# Reshaping a nanobody against a CopG family regulator

The target was a CopG family transcriptional regulator from Thioclava, possibly just one domain of the protein.

Target sequence: MSVTVTHKRDSVLMRRILEIGEDQIPAQIIAMRREKTLSKLMAEINASVLSDSTEERARAQAALDRLGFL

The site spanned the target's N-terminal strand, a helical surface later in the chain and the C-terminal tail. The binder was a nanobody of 125 residues, numbered sequentially along its chain.

Starting nanobody: QVQLVESGGGLVQAGGSLRLSCAASGRTSNIYTMGWFRQAPGKEREFVAAIALYDGSTYYADSVKGRFTISRDNAKNTVYLQMNSLKPEDTAVYYCAAVELYRNGNGRVELDNYWGQGTQVTVSS

Co-folded model of the target and the binder:
């Protein structure tokens, strides 16, 4: 259960979603769609939900929560 | 309370193909993602492929892109891994995984992970 050795180095998109205010999320989604980075964010989240790393799963969980998923 | 049952593993020569299946049963209405991991002897378990059930988006490890295809059968909560152009380094136990996503009583998102027991894939040279 080694979890972090091959971890992606930079997750700027996920960090941005986790750090901004909740009221800013809709505007950020629009910006990411315009920049064509929303699909990249979702790919990062979806890889992280299956990760062996508890920290990566927790970040993905938090991102999904903030994005209003469900 | 999700059970995952893999099938389709076996012995195949290099260059050959196999198709793995993973059937989910039990409380399946909240499954967000299903996918495949593999573990070779003496190595860490590694991600292979996943499919997001909400929109069918697929994701692959770089080592399998172009050779493996993940797909689903919506009616049965079943995913498949079509493995083509197999190499000896693909030899591993392949595990099906599922992620359940739901909101708890506090309104927060929760993830629950489920794993199958694995199916052996052996690729001979």
């Amino acid at each position: 259960m080694s979890v972090t050795v091959t971890h992606k180095r930079d997750s700027v998109l996920m960090r941005r979603i986790l750090e901004i205010g909740e009221d800013q999320i809709p505007a950020q989604i629009i910006a990411m769609r315009r920049e064509k980075t929303l699909s990249k964010l979702m790919a990062e989240i979806n890889a992280s939900v299956l990760s062996d790393s508890t920290e990566e799963r927790a970040r993905a969980q938090a991102a999904l929560d903030r994005l209003g998923f469900l | 309370q999700v059970q995952l049952v893999e099938s389709g593993g076996g012995l195949v020569q290099a260059g050959g193909s196999l198709r793995l299946s993973c059937a989910a049963s039990g409380r399946t209405s909240n499954i967000y993602t299903m996918g495949w991991f593999r573990q070779a002897p003496g190595k860490e378990r590694e991600f292979v492929a996943a499919i997001a059930l909400y929109d069918g988006s697929t994701y692959y490890a770089d080592s399998v892109k172009g050779r493996f295809t993940i797909s689903r059968d919506n009616a049965k909560n079943t995913v498949y891994l079509q493995m083509n152009s197999l190499k000896p380094e693909d030899t591993a136990v392949y595990y099906c995984a599922a992620v359940e996503l739901y909101r708890n009583g506090n309104g927060r998102v929760e993830l629950d992970n489920y794993w199958g027991q694995g199916t052996q894939v052996t690729v001979s040279s």

All structures and effects on binding described here were computed predictions, not measurements. Each round mutated the best design so far, called the reference, and was compared with it.

## The CDR loops

Round 1 changed Thr33 to Asn in CDR1, with Tyr102 to Ile and Leu111 to Pro in CDR3. The modelled interface deteriorated. Neither the starting nanobody nor the variant could be placed reliably on the target, so contacts offered no explanation.

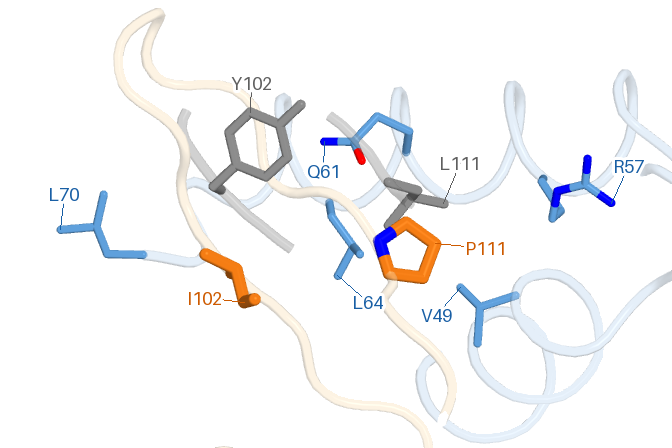
Leu111 to Pro and Tyr102 to Ile near target Val49, Arg57, Gln61, Leu64 and Leu70, with old side chains gray, new ones orange and target residues blue. Throughout, dashed lines are the polar contacts of just the one model drawn; the text counts only contacts that most of the models share.

In round 2, Leu101 to Pro in CDR3 gave what was expected to be a weaker binder. Proline offers less hydrophobic reach and restricts the backbone, but with the pose still uncertain, either cause was only a guess.

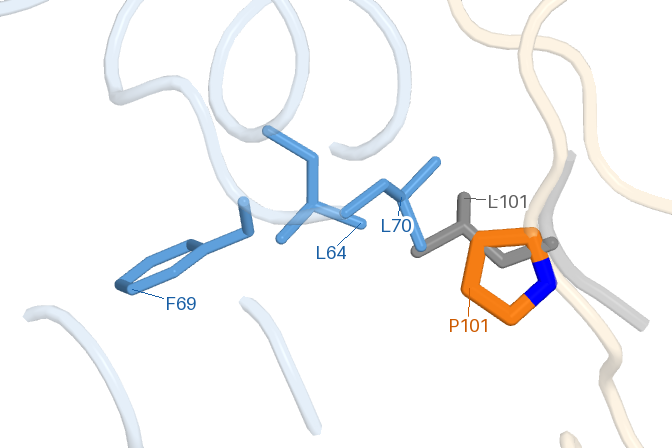
Leu101 to Pro beside target Leu64, Phe69 and Leu70.

Round 3 tried Tyr32 to Phe in CDR1, and predicted binding stayed about the same. Without a settled pose, this said little about the value of the deleted hydroxyl. The reference was retained.

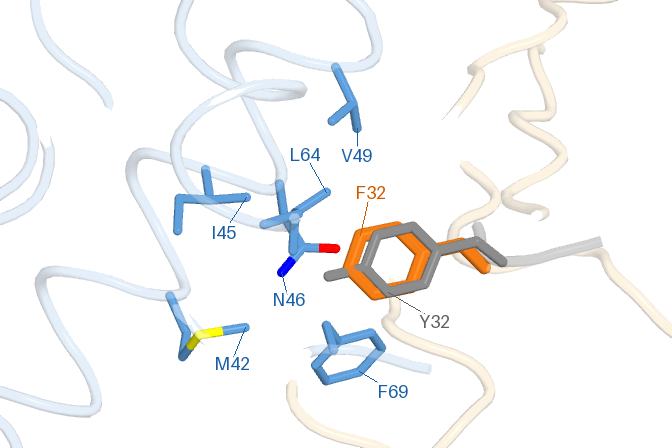
Tyr32 to Phe among target Met42, Ile45, Asn46, Val49, Leu64 and Phe69.

Round 4 combined Tyr32 to Asn, Ala50 to Met in CDR2 and Arg103 to Thr in CDR3. The result was expected to bind more weakly. An aromatic ring and a positive charge were removed while a small residue grew, and no dependable contacts emerged to separate these effects.

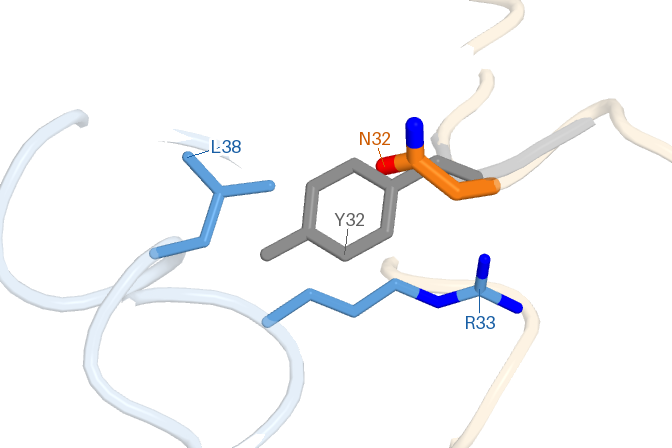
Tyr32 to Asn near target Arg33 and Leu38, with the old binder overlaid on the new pose.

With Tyr59 to His in CDR2, Tyr102 to Met and Leu111 to Ser, round 5 made the modelled interface worse. Large side chains gave way to smaller ones, but the placement remained too doubtful to show what mattered. The starting nanobody was still the reference.

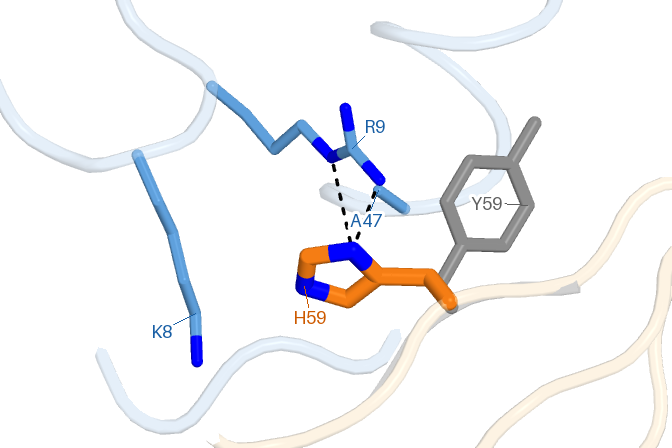
Tyr59 to His near target Lys8, Arg9 and Ala47, with the old binder overlaid on the new pose.

## The helical surface around target Asn46 and Val49

Round 6 introduced Thr33 to Phe, along with Gly107 to Asp and Glu110 to Arg in CDR3. The modelled interface improved greatly, and a well-defined pose appeared for the first time. Phe33 rested against target Asn46, Val49 and Leu50, whereas Asp107 only grazed target Asp65 and Arg110 only brushed target Gln61. An aromatic ring covering a largely hydrophobic patch was a plausible source of the gain, although no variant isolated it. All three mutations entered the reference.

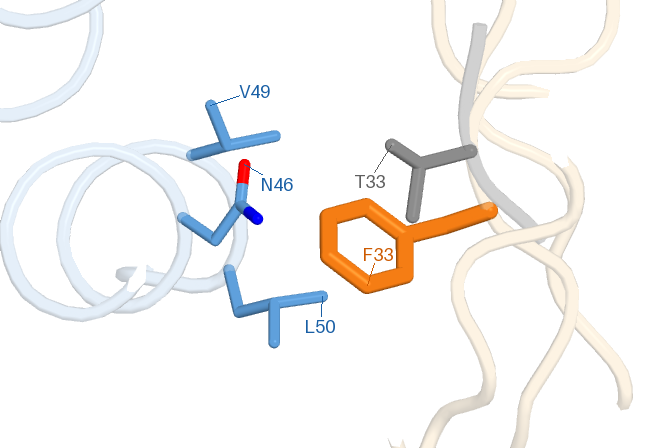
Thr33 to Phe against target Asn46, Val49 and Leu50.

Round 7 changed Tyr102 to Val, and the variant was expected to be a much weaker binder. The pose became uncertain again. Tyr102 had made only marginal contact with target Leu70, too little to explain the loss. The ring may instead have supported the shape of CDR3.

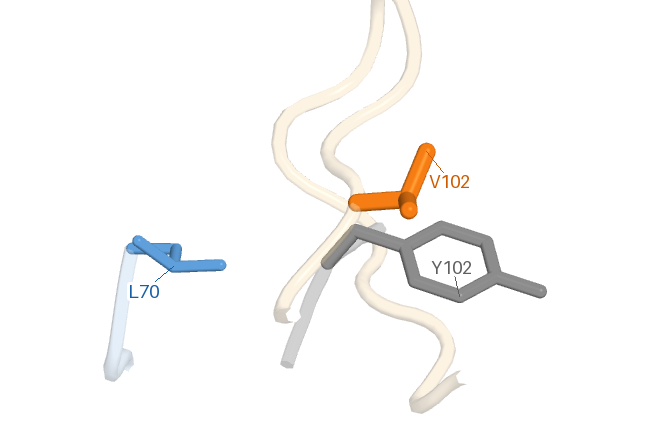
Tyr102 to Val near target Leu70, with the variant overlaid on the earlier pose.

In round 8, Val99 to Glu in CDR3 caused the modelled interface to deteriorate sharply. Val99 had lightly touched target Val49, and the variant had no reliable placement. Burying a carboxylate beside a hydrophobic side chain costs it its surrounding water, which probably made glutamate a poor fit.

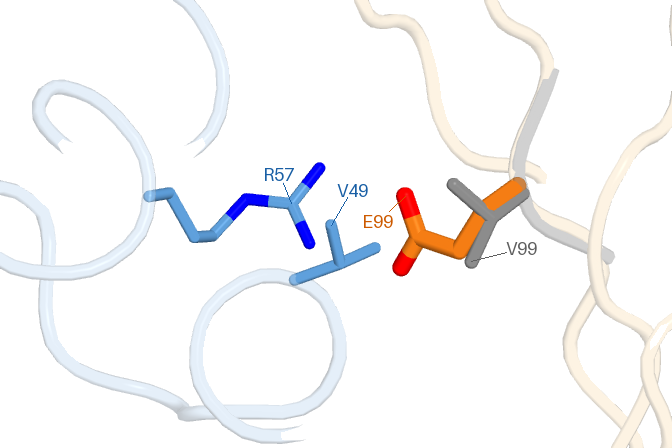
Val99 to Glu near target Val49 and Arg57, with the variant overlaid on the earlier pose.

Round 9 brought together Tyr32 to Phe, Tyr54 to Arg in CDR2 and Asn113 to Gln in CDR3. Predicted binding fell steeply, and the defined pose was lost. In the reference, both tyrosines had hydrogen-bonded to target Asn46, Tyr32 had also leaned on Asn46 and Val49, and Asn113 had hydrogen-bonded to target Arg57. Disturbing these polar contacts together probably hurt, though the blame could not be divided. The neutral result for Phe32 in round 3 did not clear it, since that design had lacked a settled interface.

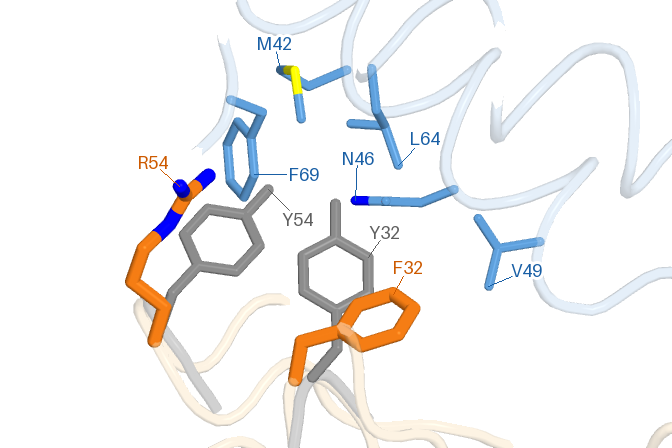
Tyr32 to Phe and Tyr54 to Arg around target Met42, Asn46, Val49, Leu64 and Phe69, with the variant overlaid on the earlier pose.

Round 10 changed Val99 to Ile, giving what was expected to be a stronger binder. The glancing contact with target Val49 became proper packing. Isoleucine keeps valine's branched, nonpolar character and adds a carbon, apparently enough to close a gap without the charge that glutamate had brought. Ile99 was carried forward.

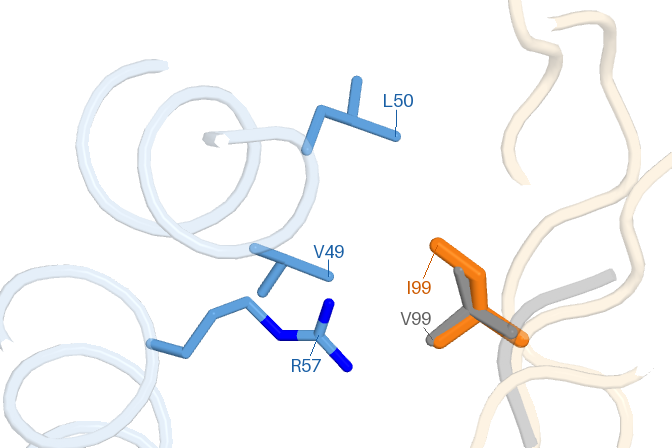
Val99 to Ile beside target Val49, Leu50 and Arg57.

In round 11, Ala52 to Asn in CDR2 left the modelled interface about as good as before. Ala52 had no consistent target contact, and Asn52 just reached target Asn46. Elsewhere, binder Thr58 gained a hydrogen bond to the backbone of target Met1, while Tyr54 lost its bond to Asn46. These changes may have cancelled out, and Ala52 was kept.

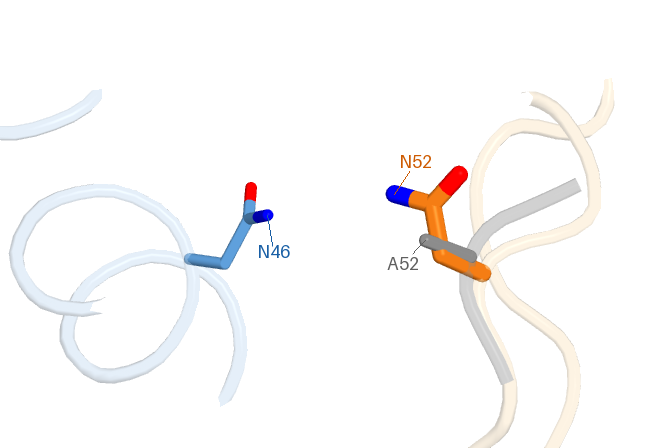
Ala52 to Asn near target Asn46.

## From the helix end to the target's termini

Round 12 tried Asn113 to Arg, and the modelled interface improved. Asn113 had hydrogen-bonded to target Arg57, whereas Arg113 reached the backbone of target Val49, Leu50 and Ser51, where a helix gives way to a loop. Exposed carbonyls at a helix end suit arginine's positive charge and hydrogen-bond donors. Arg113 also lay against Arg57, so the new bonds presumably outweighed the repulsion between like charges.

Other contacts appeared too: binder Leu111 settled against target Leu64, and Thr58 and Asp62 hydrogen-bonded to the backbone of target Met1 and Val5, respectively. This variant became the reference.

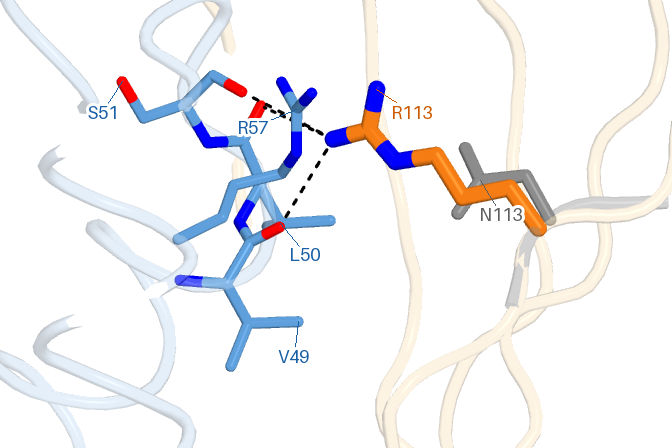
Asn113 to Arg with target Val49, Leu50, Ser51 and Arg57.

Round 13 combined Ser57 to Leu and Tyr59 to Met in CDR2 with Leu111 to Ser. A much weaker binder was predicted. Ser57 had sat against target Met1, but Leu57 only skimmed Asn46. Tyr59 had bridged the target's strand and helix, touching Val3, Val5, Asn46 and Leu50 and hydrogen-bonding to Asn46, while Met59 kept only the packing against Asn46 and Leu50. Ser111 preserved a backbone hydrogen bond to target Gln61 but gave up leucine's packing against Val49, Gln61 and Leu64.

Binder Tyr32, Tyr54 and Asp62 also lost contacts. The widespread losses probably outweighed a new salt bridge from Arg113 to target Asp52 and new packing of Val109 against target Leu70.

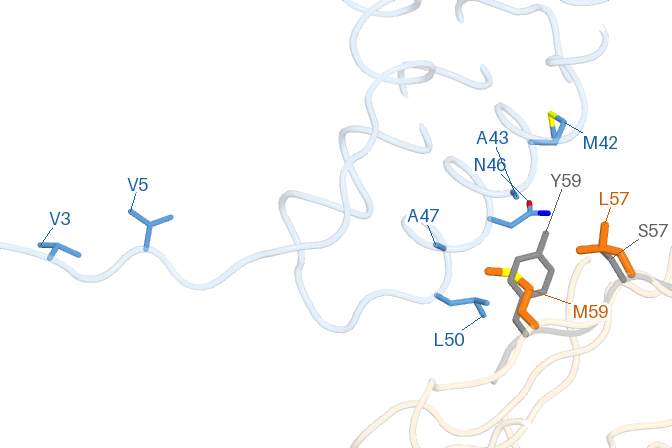
Tyr59 to Met and Ser57 to Leu near target Val3, Val5, Met42, Ala43, Asn46, Ala47 and Leu50.

In round 14, CDR3 received Leu101 to Trp, Arg103 to Lys and Arg113 to Thr. The modelled interface deteriorated badly, and no dependable pose remained. Leu101 and Arg103 had both rested on target Leu70, with Arg103 also forming a salt bridge to Asp65 and a hydrogen bond to the Phe69 backbone. Tryptophan may have crowded the tail, lysine has fewer ways to hydrogen-bond than arginine, and threonine was probably too short to reach the helix end. Any of these could have contributed.

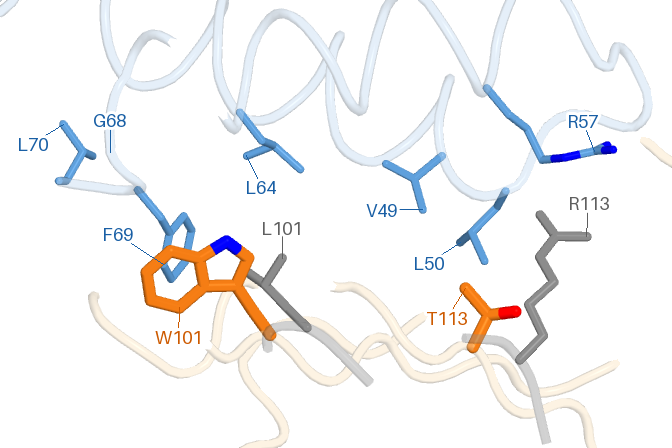
Arg113 to Thr and Leu101 to Trp near target Val49, Leu50, Arg57, Leu64, Gly68, Phe69 and Leu70.

Round 15 changed Ile99 to Leu, Leu101 to Gly and Arg110 to Met, and the variant was expected to be far weaker as a binder. Leu99 reached target Asn46 and Leu50 as well as Val49, but Gly101 retained only a trace of the contact with Leu70, and Met110 lost the light touch on Gln61.

The surroundings shifted as well. Binder Phe33 left target Val49, and Phe47 and Ala50 left Leu50. In exchange, binder Phe37 met Leu50, Tyr32 met Leu70, and Arg45 formed a salt bridge with target Asp52. The rearranged packing may have fitted less well, or glycine may have loosened CDR3.

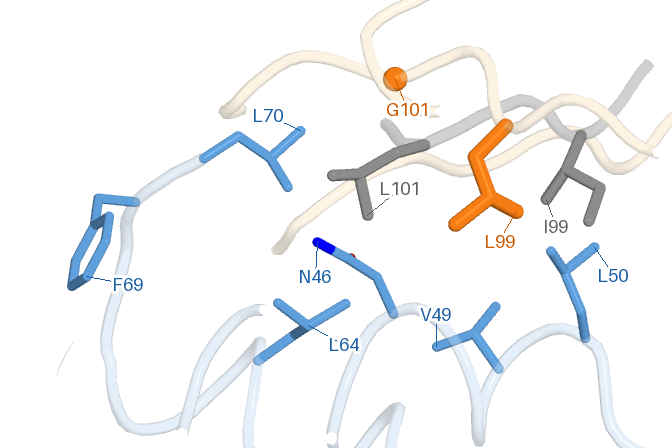
Ile99 to Leu and Leu101 to Gly near target Asn46, Val49, Leu50, Leu64, Phe69 and Leu70.

Round 16 tested Ser57 to Lys with Arg108 to His and Arg113 to Leu in CDR3. Predicted binding dropped sharply, and the placement became unreliable. Ser57 had contacted target Met1, and Arg108 had formed a salt bridge with target Asp65 that a shorter, mostly neutral histidine would struggle to replace. Leucine's side chain could not supply Arg113's hydrogen bonds. These were plausible causes, but none was tested alone.

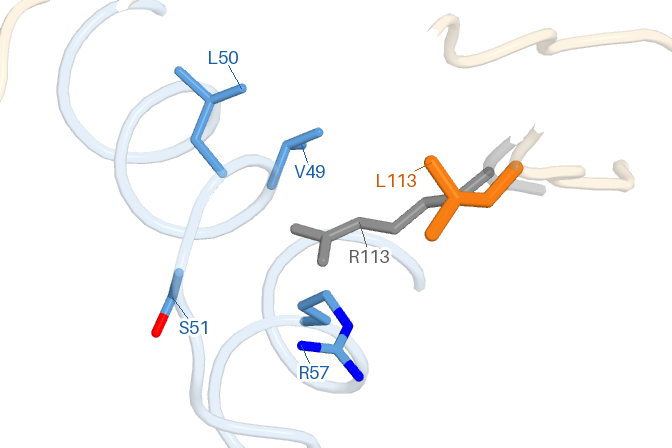
Arg113 to Leu near target Val49, Leu50, Ser51 and Arg57, with the variant overlaid on the earlier pose.

## The whole interface

The best design was the reference from round 12, carrying Thr33 to Phe, Val99 to Ile, Gly107 to Asp, Glu110 to Arg and Asn113 to Arg. It had a confidently modelled interface and was expected to be a far stronger binder than the start.

Final nanobody: QVQLVESGGGLVQAGGSLRLSCAASGRTSNIYFMGWFRQAPGKEREFVAAIALYDGSTYYADSVKGRFTISRDNAKNTVYLQMNSLKPEDTAVYYCAAIELYRNGNDRVRLDRYWGQGTQVTVSS

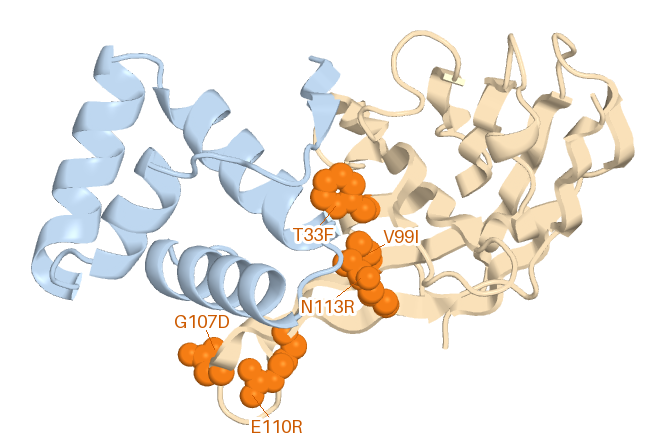
The final complex, with the target pale blue, the binder pale orange and side chains that differ from the start as orange spheres.

The predictions favored hydrophobic cover for target Val49 and Leu50, supplied by binder Phe33, Ile99, Phe47 and Ala50, with Leu111 and Val109 extending it to Leu64 and Leu101 meeting Leu70. Target Asn46 took hydrogen bonds from tyrosines at binder positions 32, 54 and 59. The target's N-terminal strand paired backbone to backbone with binder Thr58, Tyr60 and Asp62. Arginines suited the remaining polar groups, with Arg103 and Arg108 at target Asp65 and Arg113 at the helix end.

The clearest single preferences were isoleucine at 99 and arginine at 113, and the clearest things to avoid were glutamate at 99 and valine in place of Tyr102. Less certainly, because these changes came in groups, the predictions disfavored replacing the tyrosines around Asn46, shrinking Leu101 or Leu111, and giving up the arginines that held Asp65 and the target's backbone.